The starting design is an 87-residue helical minibinder that sits against a monooxygenase from Mesorhizobium, mainly through its third helix.

Target sequence: MLTALLFRFPFPGPWGKELTEAARGLARDIATEPGLVWKIWLEDQAAGHAGGIYLFENAADAERYREKHERRLSAMRLSGVTANAFCVNSELSVLTMAGAALEYDPEKWEPVFGKDHAPIRR

Starting binder sequence: SKYKGLSDEEKKEILKKVIEKNKDKIDELFEKNGVTEEEAEEFMEEIKEEFDENIEEIFAELEKISDDPYLVLDFMLIIKVYAFLKQ

Computed backbone of the complex, before any changes:
Amino acid sequence: MLTALLFRFPFPGPWGKELTEAARGLARDIATEPGLVWKIWLEDQAAGHAGGIYLFENAADAERYREKHERRLSAMRLSGVTANAFCVNSELSVLTMAGAALEYDPEKWEPVFGKDHAPIRR
Amino acid sequence: SKYKGLSDEEKKEILKKVIEKNKDKIDELFEKNGVTEEEAEEFMEEIKEEFDENIEEIFAELEKISDDPYLVLDFMLIIKVYAFLKQ
Repeated sequence: MLTALLFRFPFPGPWGKELTEAARGLARDIATEPGLVWKIWLEDQAAGHAGGIYLFENAADAERYREKHERRLSAMRLSGVTANAFCVNSELSVLTMAGAALEYDPEKWEPVFGKDHAPIRR
Repeated sequence: SKYKGLSDEEKKEILKKVIEKNKDKIDELFEKNGVTEEEAEEFMEEIKEEFDENIEEIFAELEKISDDPYLVLDFMLIIKVYAFLKQ
């Protein structure tokens, strides 16, 4: 079942555009992770933390990635990592999809779910 | 991995290239944050030493995670610069 994975860790920087530039290659590598549907990259410069919200197709893929990413962060000498997995309540989550109101784009949304399953707008 | 079997010298050359590739950005960050040339030189020597001491562990993990150690090493270097500036 769909599994959300939440990472959070102390992080000294970079932030914003500098983070985008420094992490672009890593982001492309993460995008090929088996079972990953998408990742939201998180940053909180004021608190000195970074993180991510991941959606995985299943719990096994999420757990494998959690271990992989924890090792990667440790190799980068980042400590204090919190990583938690949650079952997704799909019925409630569908009702609150913000993309339907502001950024819903069947082409942008469809590559993850396939074109034949595009939501009915009416 | 294509990086498996690299000599210590080859791994050190990769680290040298990562530092050189990012030097202008690092120098800009040091200037903006009031880091003296002496402090910057001392920090860069400490980074080279830290990479050398951990080179086998770093490359072993990179081989498991990515085919291109330059991608992760670039990111790691910049993270360490920001950690230094935060002090």

All structures and binding effects here are predicted by computation, not measured in a laboratory.

On binder helix 3, Phe75 fills a hydrophobic patch formed by target Phe11, Leu19, Ala22, Ala23, Leu26 and Met76. Binder Val72, Met76 and Ile79 also gather around the target's Met76, while the end of the helix follows the target's Pro12–Gly13–Pro14 loop. From helix 2, binder Glu57 forms a salt bridge with target Arg77. This design is the first lead, and substitutions always refer to the binder.

## Variant 1

Glu57→Phe/Met76→Val is computed to be unfavorable. The variant cannot be placed reliably on the target, so its contacts are unknown. Phenylalanine cannot keep the salt bridge to target Arg77, and valine has less reach toward target Met76; either could contribute. The starting design remains the current lead.

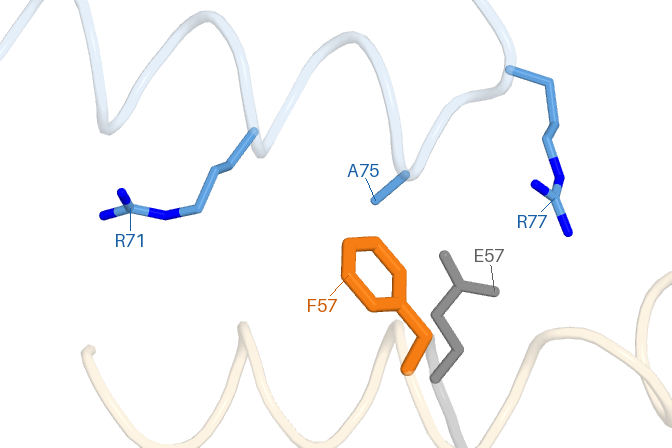
Glu57→Phe overlaid on the earlier pose, with the old side chain gray, the new one orange, and target Arg71, Ala75 and Arg77 blue. Only one of the repeated predictions is pictured each time, with dashes for its possible hydrogen bonds; the discussion ignores those that don't recur across predictions.

## Variant 2

With Asn54→Asp/Phe75→Lys, predicted binding is essentially unchanged, and neither substitution is kept. Within the hydrophobic patch, Lys75 retains only target Leu26 and Met76. On helix 2, Asp54 turns a glancing contact with target Arg77 into a salt bridge, which may offset the lost packing.

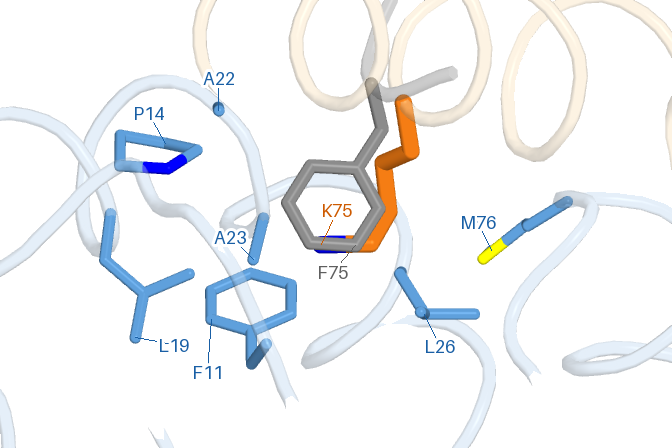
Phe75→Lys beside target Phe11, Leu19, Ala22, Ala23, Leu26 and Met76.

## Variant 3

Glu61→Phe/Met76→Phe is predicted to bind much more weakly and is dropped. The original side chains rest against target Ala75 and Met76, respectively. Rigid rings may crowd this area, but the variant gives no dependable pose to check that against.

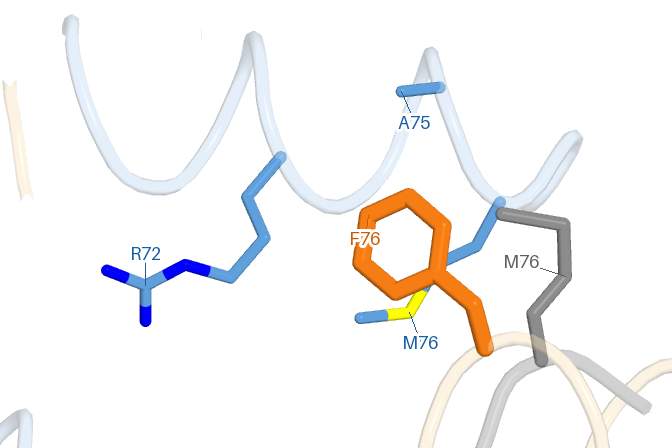
Met76→Phe near target Arg72, Ala75 and Met76.

## Variant 4

Phe43→Glu/Ile65→Val/Tyr82→Asn is computed to be about neutral, so the current lead stands. Position 43 makes no lasting target contact either way. In the binder loop, Val65 trades target Lys68 for Arg71 and adds a backbone hydrogen bond to Arg72, while Asn82 loses target Pro12. These gains and losses may cancel.

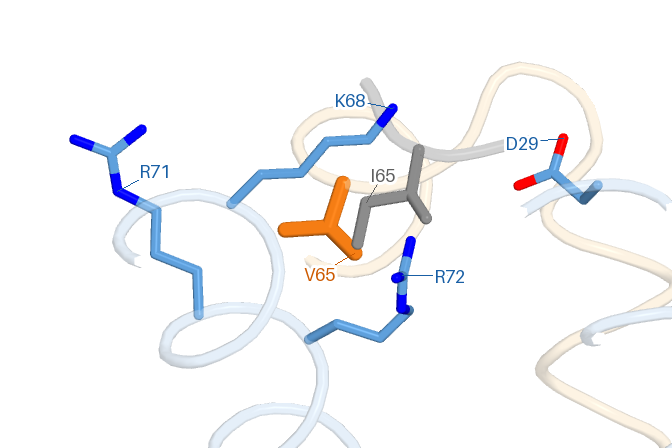
Ile65→Val with target Asp29, Lys68, Arg71 and Arg72.

## Variant 5

Lys64→Trp/Met76→Leu is predicted to bind more tightly and becomes the current lead. Where the loop lysine has no stable partner, tryptophan lies against target Lys68 and Arg71, whose long cationic side chains suit an aromatic ring. Leu76 keeps target Met76 and also reaches Arg77. Either substitution could account for the gain.

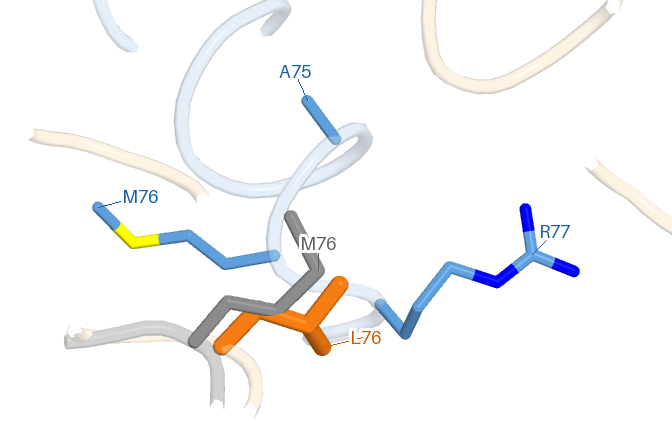
Met76→Leu beside target Ala75, Met76 and Arg77.

## Variant 6

For Phe75→Met alone, predicted binding is improved, and the substitution is carried forward. Methionine keeps target Ala22, Ala23 and Met76 but gives up Phe11, Pro14, Leu19 and Leu26. The smaller footprint does not explain the gain, though a flexible chain may settle into the patch more easily than a ring.

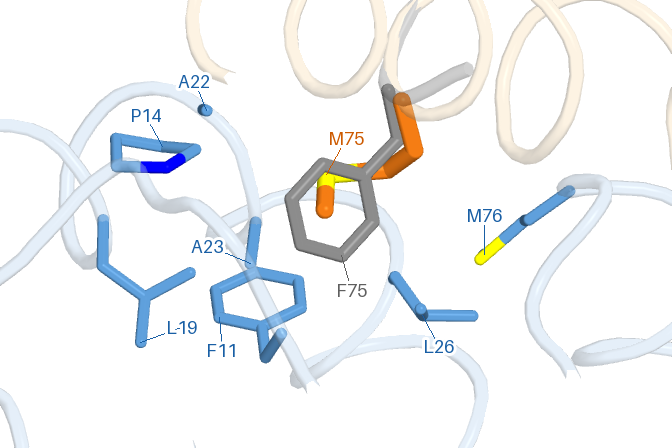
Phe75→Met among target Phe11, Leu19, Ala22, Ala23, Leu26 and Met76.

## Variant 7

Tyr82→Gln/Lys86→Arg is expected to hurt considerably and is set aside. Near the end of helix 3, Gln82 retains target Gly13 and Pro14 and adds Pro12, which Arg86 touches just as lysine does. These contacts leave the large decline unexplained.

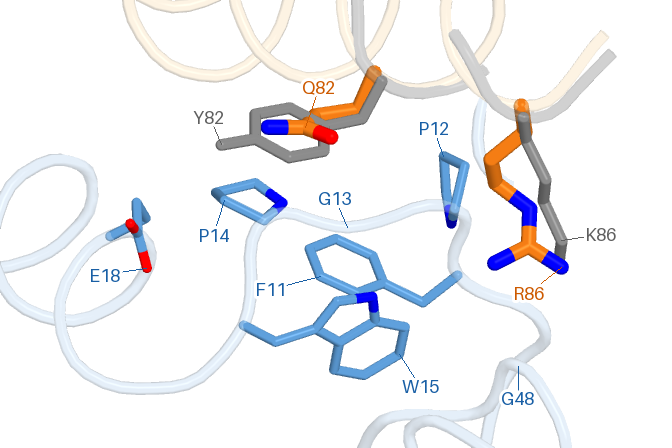
Tyr82→Gln/Lys86→Arg alongside target Pro12, Gly13 and Pro14.

## Variant 8

With Asn54→Gln/Trp64→Asn/Met75→Val, predicted binding is sharply reduced. Gln54 preserves a hydrogen bond to target Arg77. However, Asn64 only grazes target Lys68 and Arg71, where tryptophan covers both along with Glu67, and Val75 loses target Ala22 and Ala23. Thinner packing at these sites is the likely cost. The current lead stays.

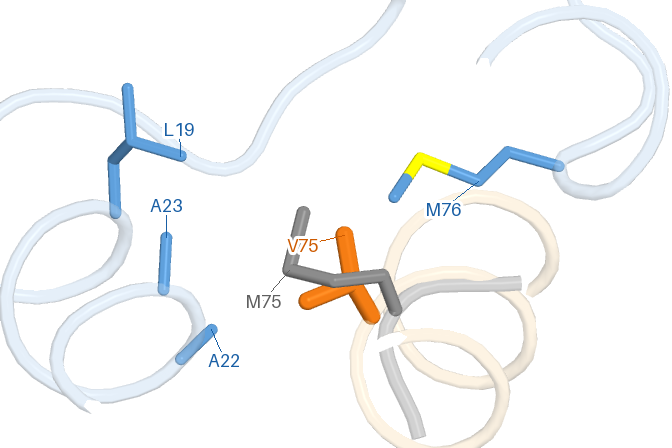
Met75→Val with target Leu19, Ala22, Ala23 and Met76.

## Variant 9

Asn54→Gln/Ile65→Glu leaves predicted binding about the same and is not adopted. Gln54 again hydrogen-bonds to target Arg77, suggesting it is not the main problem in variant 8. Glu65 gives up isoleucine's packing against target Lys68, Arg71 and Arg72. That packing may be dispensable, or offset by new links from binder Glu61 to target Ser74 and Arg77.

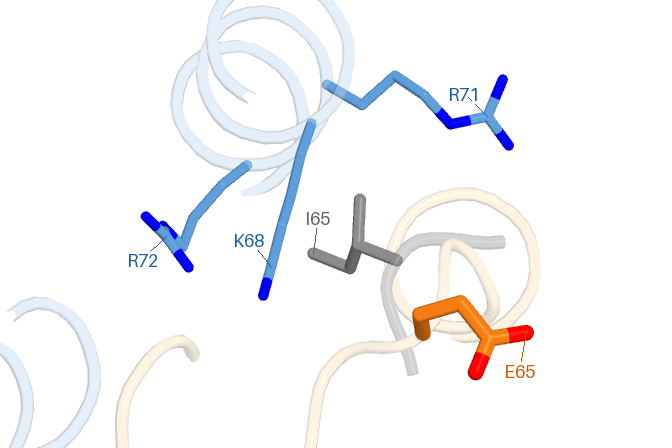
Ile65→Glu near target Lys68, Arg71 and Arg72.

## Variant 10

Glu61→Asp/Asp67→Pro/Leu71→Ser/Ile79→Arg is computed to be strongly unfavorable and is discarded. Asp61 gains a salt bridge to target Arg71, Pro67 loses one to target Arg72, and Ser71 trades target Asp29 for Leu26. Arg79 hydrogen-bonds to the target backbone but loses packing against target Phe11 and Met76. A charge in this nonpolar site is plausibly costly, although its effect is not isolated.

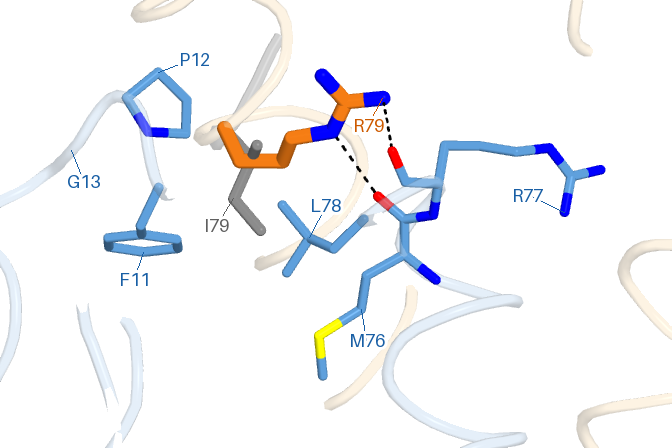
Ile79→Arg among target Phe11, Pro12, Met76, Arg77 and Leu78.

## Variant 11

Glu57→Pro/Leu62→Val/Leu71→Val/Leu76→Glu is predicted to bind far more weakly, leaving the current lead in place. Pro57 loses the salt bridge to target Arg77 and may distort helix 2. Val62 loses a faint contact with target Ala75, and Val71 shifts from target Asp29 to Leu26. Glu76 pairs with target Arg77, but holding a carboxylate against target Met76 may carry a desolvation cost.

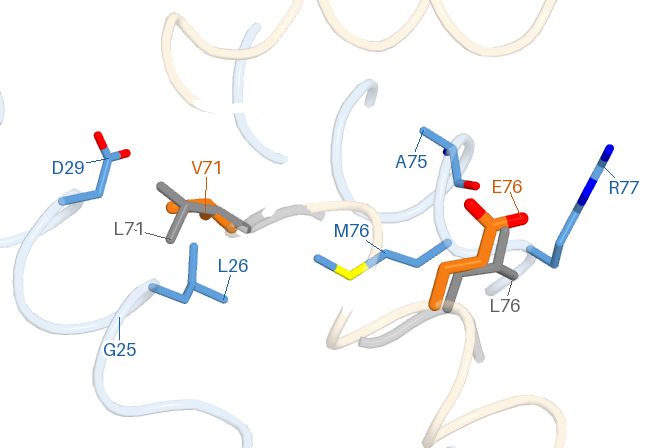
Leu71→Val/Leu76→Glu with target Gly25, Leu26, Asp29, Met76 and Arg77.

## Variant 12

Trp64→Lys/Val72→Ile/Met75→Phe/Tyr82→His is expected to hurt and is not kept. Lys64 loses target Glu67 and Lys68 and brings a positive charge beside Arg71. Ile72 exchanges target Ala75 for Arg72, while His82 keeps tyrosine's partners. Phe75 regains much of its broad footprint, but reverses the favorable substitution of variant 6. That reversal and charge repulsion are plausible causes.

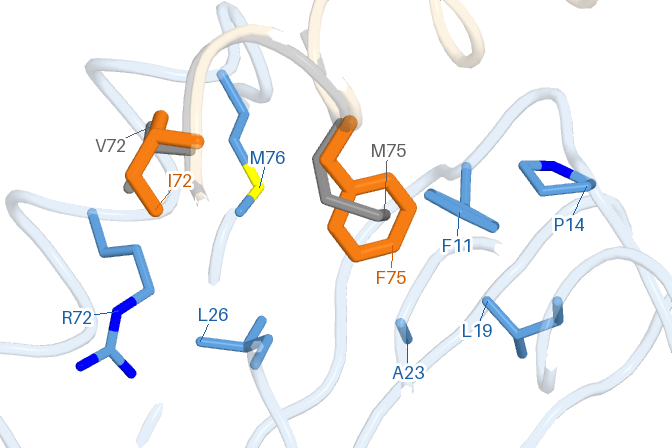
Val72→Ile/Met75→Phe near target Phe11, Leu19, Leu26, Arg72 and Met76.

## Variant 13

Lys21→Glu/Lys25→Phe/Lys80→Gln/Tyr82→Ser is computed to be favorable and becomes the current lead. Helix 1 now engages: unlike lysine, Phe25 lies across target Glu18, Glu21 and Ala22, and binder Leu29 and Lys32 also meet Glu18. The binder's own Glu21 has no steady partner.

On helix 3, Gln80 loosens its contact with target Arg77, while Ser82 trades target Pro14 for Pro12 and hydrogen-bonds to the Gly13 backbone. Binder Glu50 replaces Glu57 in the salt bridge to target Arg77. The wider interface and the new hydrogen bond may both contribute.

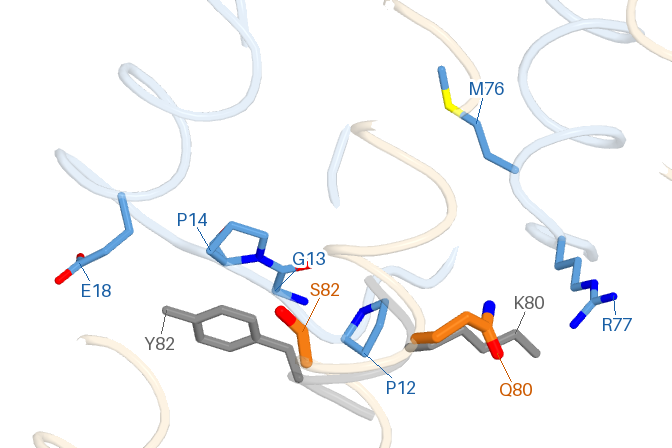
Lys80→Gln/Tyr82→Ser with target Pro12, Gly13, Pro14, Met76 and Arg77.

## Variant 14

After Phe25→Lys/Glu50→Asp, predicted binding is roughly unchanged, and the current lead is retained. Lys25 replaces the ring's packing with a hydrogen bond to the backbone of target Glu21, and Asp50 keeps the salt bridge to target Arg77. An aromatic residue at position 25 therefore seems optional.

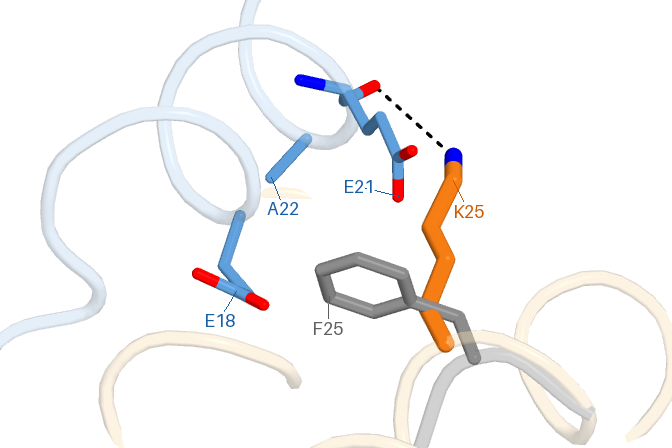
Phe25→Lys beside target Glu18, Glu21 and Ala22.

## Variant 15

Glu56→Asp is expected to make little difference and is not carried forward. Neither side chain engages the target from this helix 2 position, and the charge is conserved.

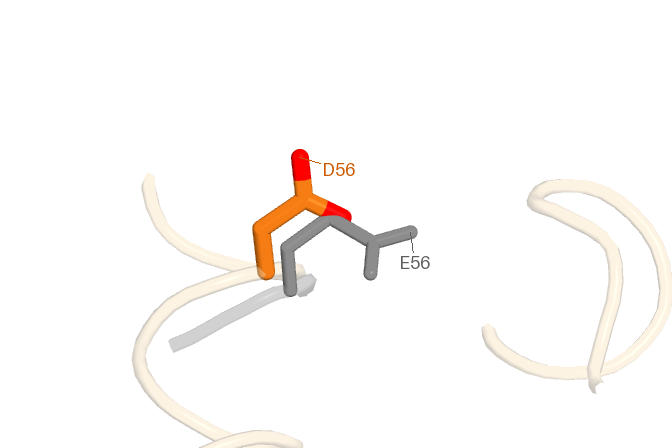
Glu56→Asp, with no target residue close enough to draw.

## Variant 16

Glu50→Asp/Asp52→Asn/Glu61→Ser is expected to help, and all three helix 2 substitutions are kept. Asp50 maintains the salt bridge to target Arg77, and position 52 stays off the interface. Ser61 still touches target Ala75 but loses glutamate's salt bridge to Arg71. The contacts offer no clear reason for the gain.

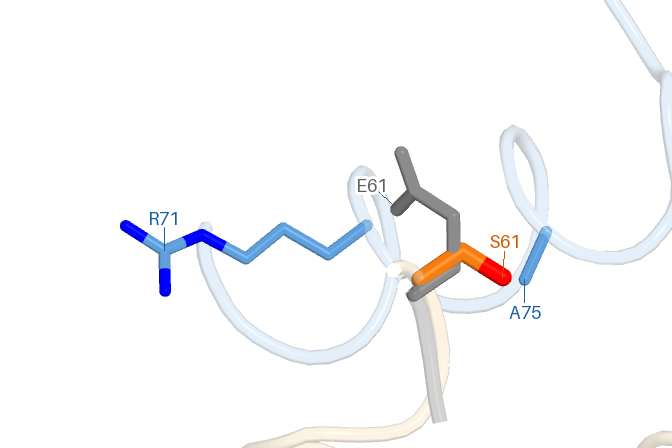
Glu61→Ser near target Arg71 and Ala75.

## Final design

Variant 16 is the best overall and is predicted to bind far more tightly than the start, with a confidently modelled interface.

Final binder sequence: SKYKGLSDEEKKEILKKVIEENKDFIDELFEKNGVTEEEAEEFMEEIKEDFNENIEEIFASLEWISDDPYLVLDMLLIIQVSAFLKQ

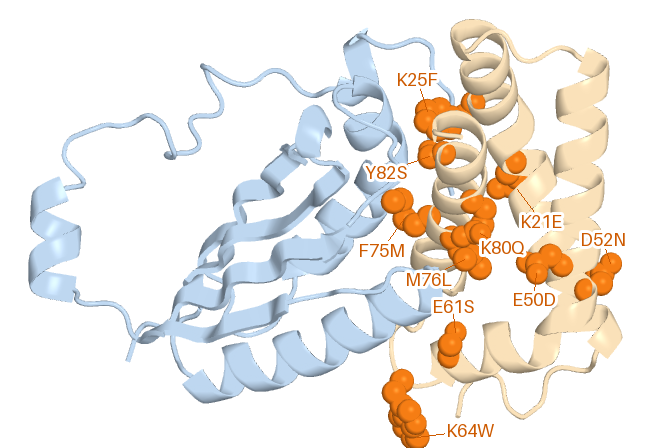
The final complex, with the target pale blue, the binder pale orange, and side chains that differ from the start as orange spheres.

The predictions favor a nonpolar face on helix 3, with binder Val72, Met75, Leu76 and Ile79 surrounding target Met76, flanked by binder Leu71 and Ile78. Methionine over phenylalanine at position 75 is the only gain traced to a single substitution; the other preferences are inferred from combinations.

Around that core, they favor an aromatic residue at binder position 64, an acidic residue on helix 2 within reach of target Arg77, and small polar serines at positions 61 and 82, the latter meeting the target's Gly13 backbone. Helix 1 extends the interface toward target Glu18. In the final model, binder Asn22 also hydrogen-bonds to target Arg121, while binder Glu21, Tyr70 and Asp74 meet target Arg122.

The predictions argue against combinations that put charge at binder position 76 or 79, rings at both 61 and 76, proline within helix 2, or Gln82 together with Arg86, and against shrinking the side chains at 64 and 75 together. Extra contacts or salt bridges alone do not reliably improve predicted binding.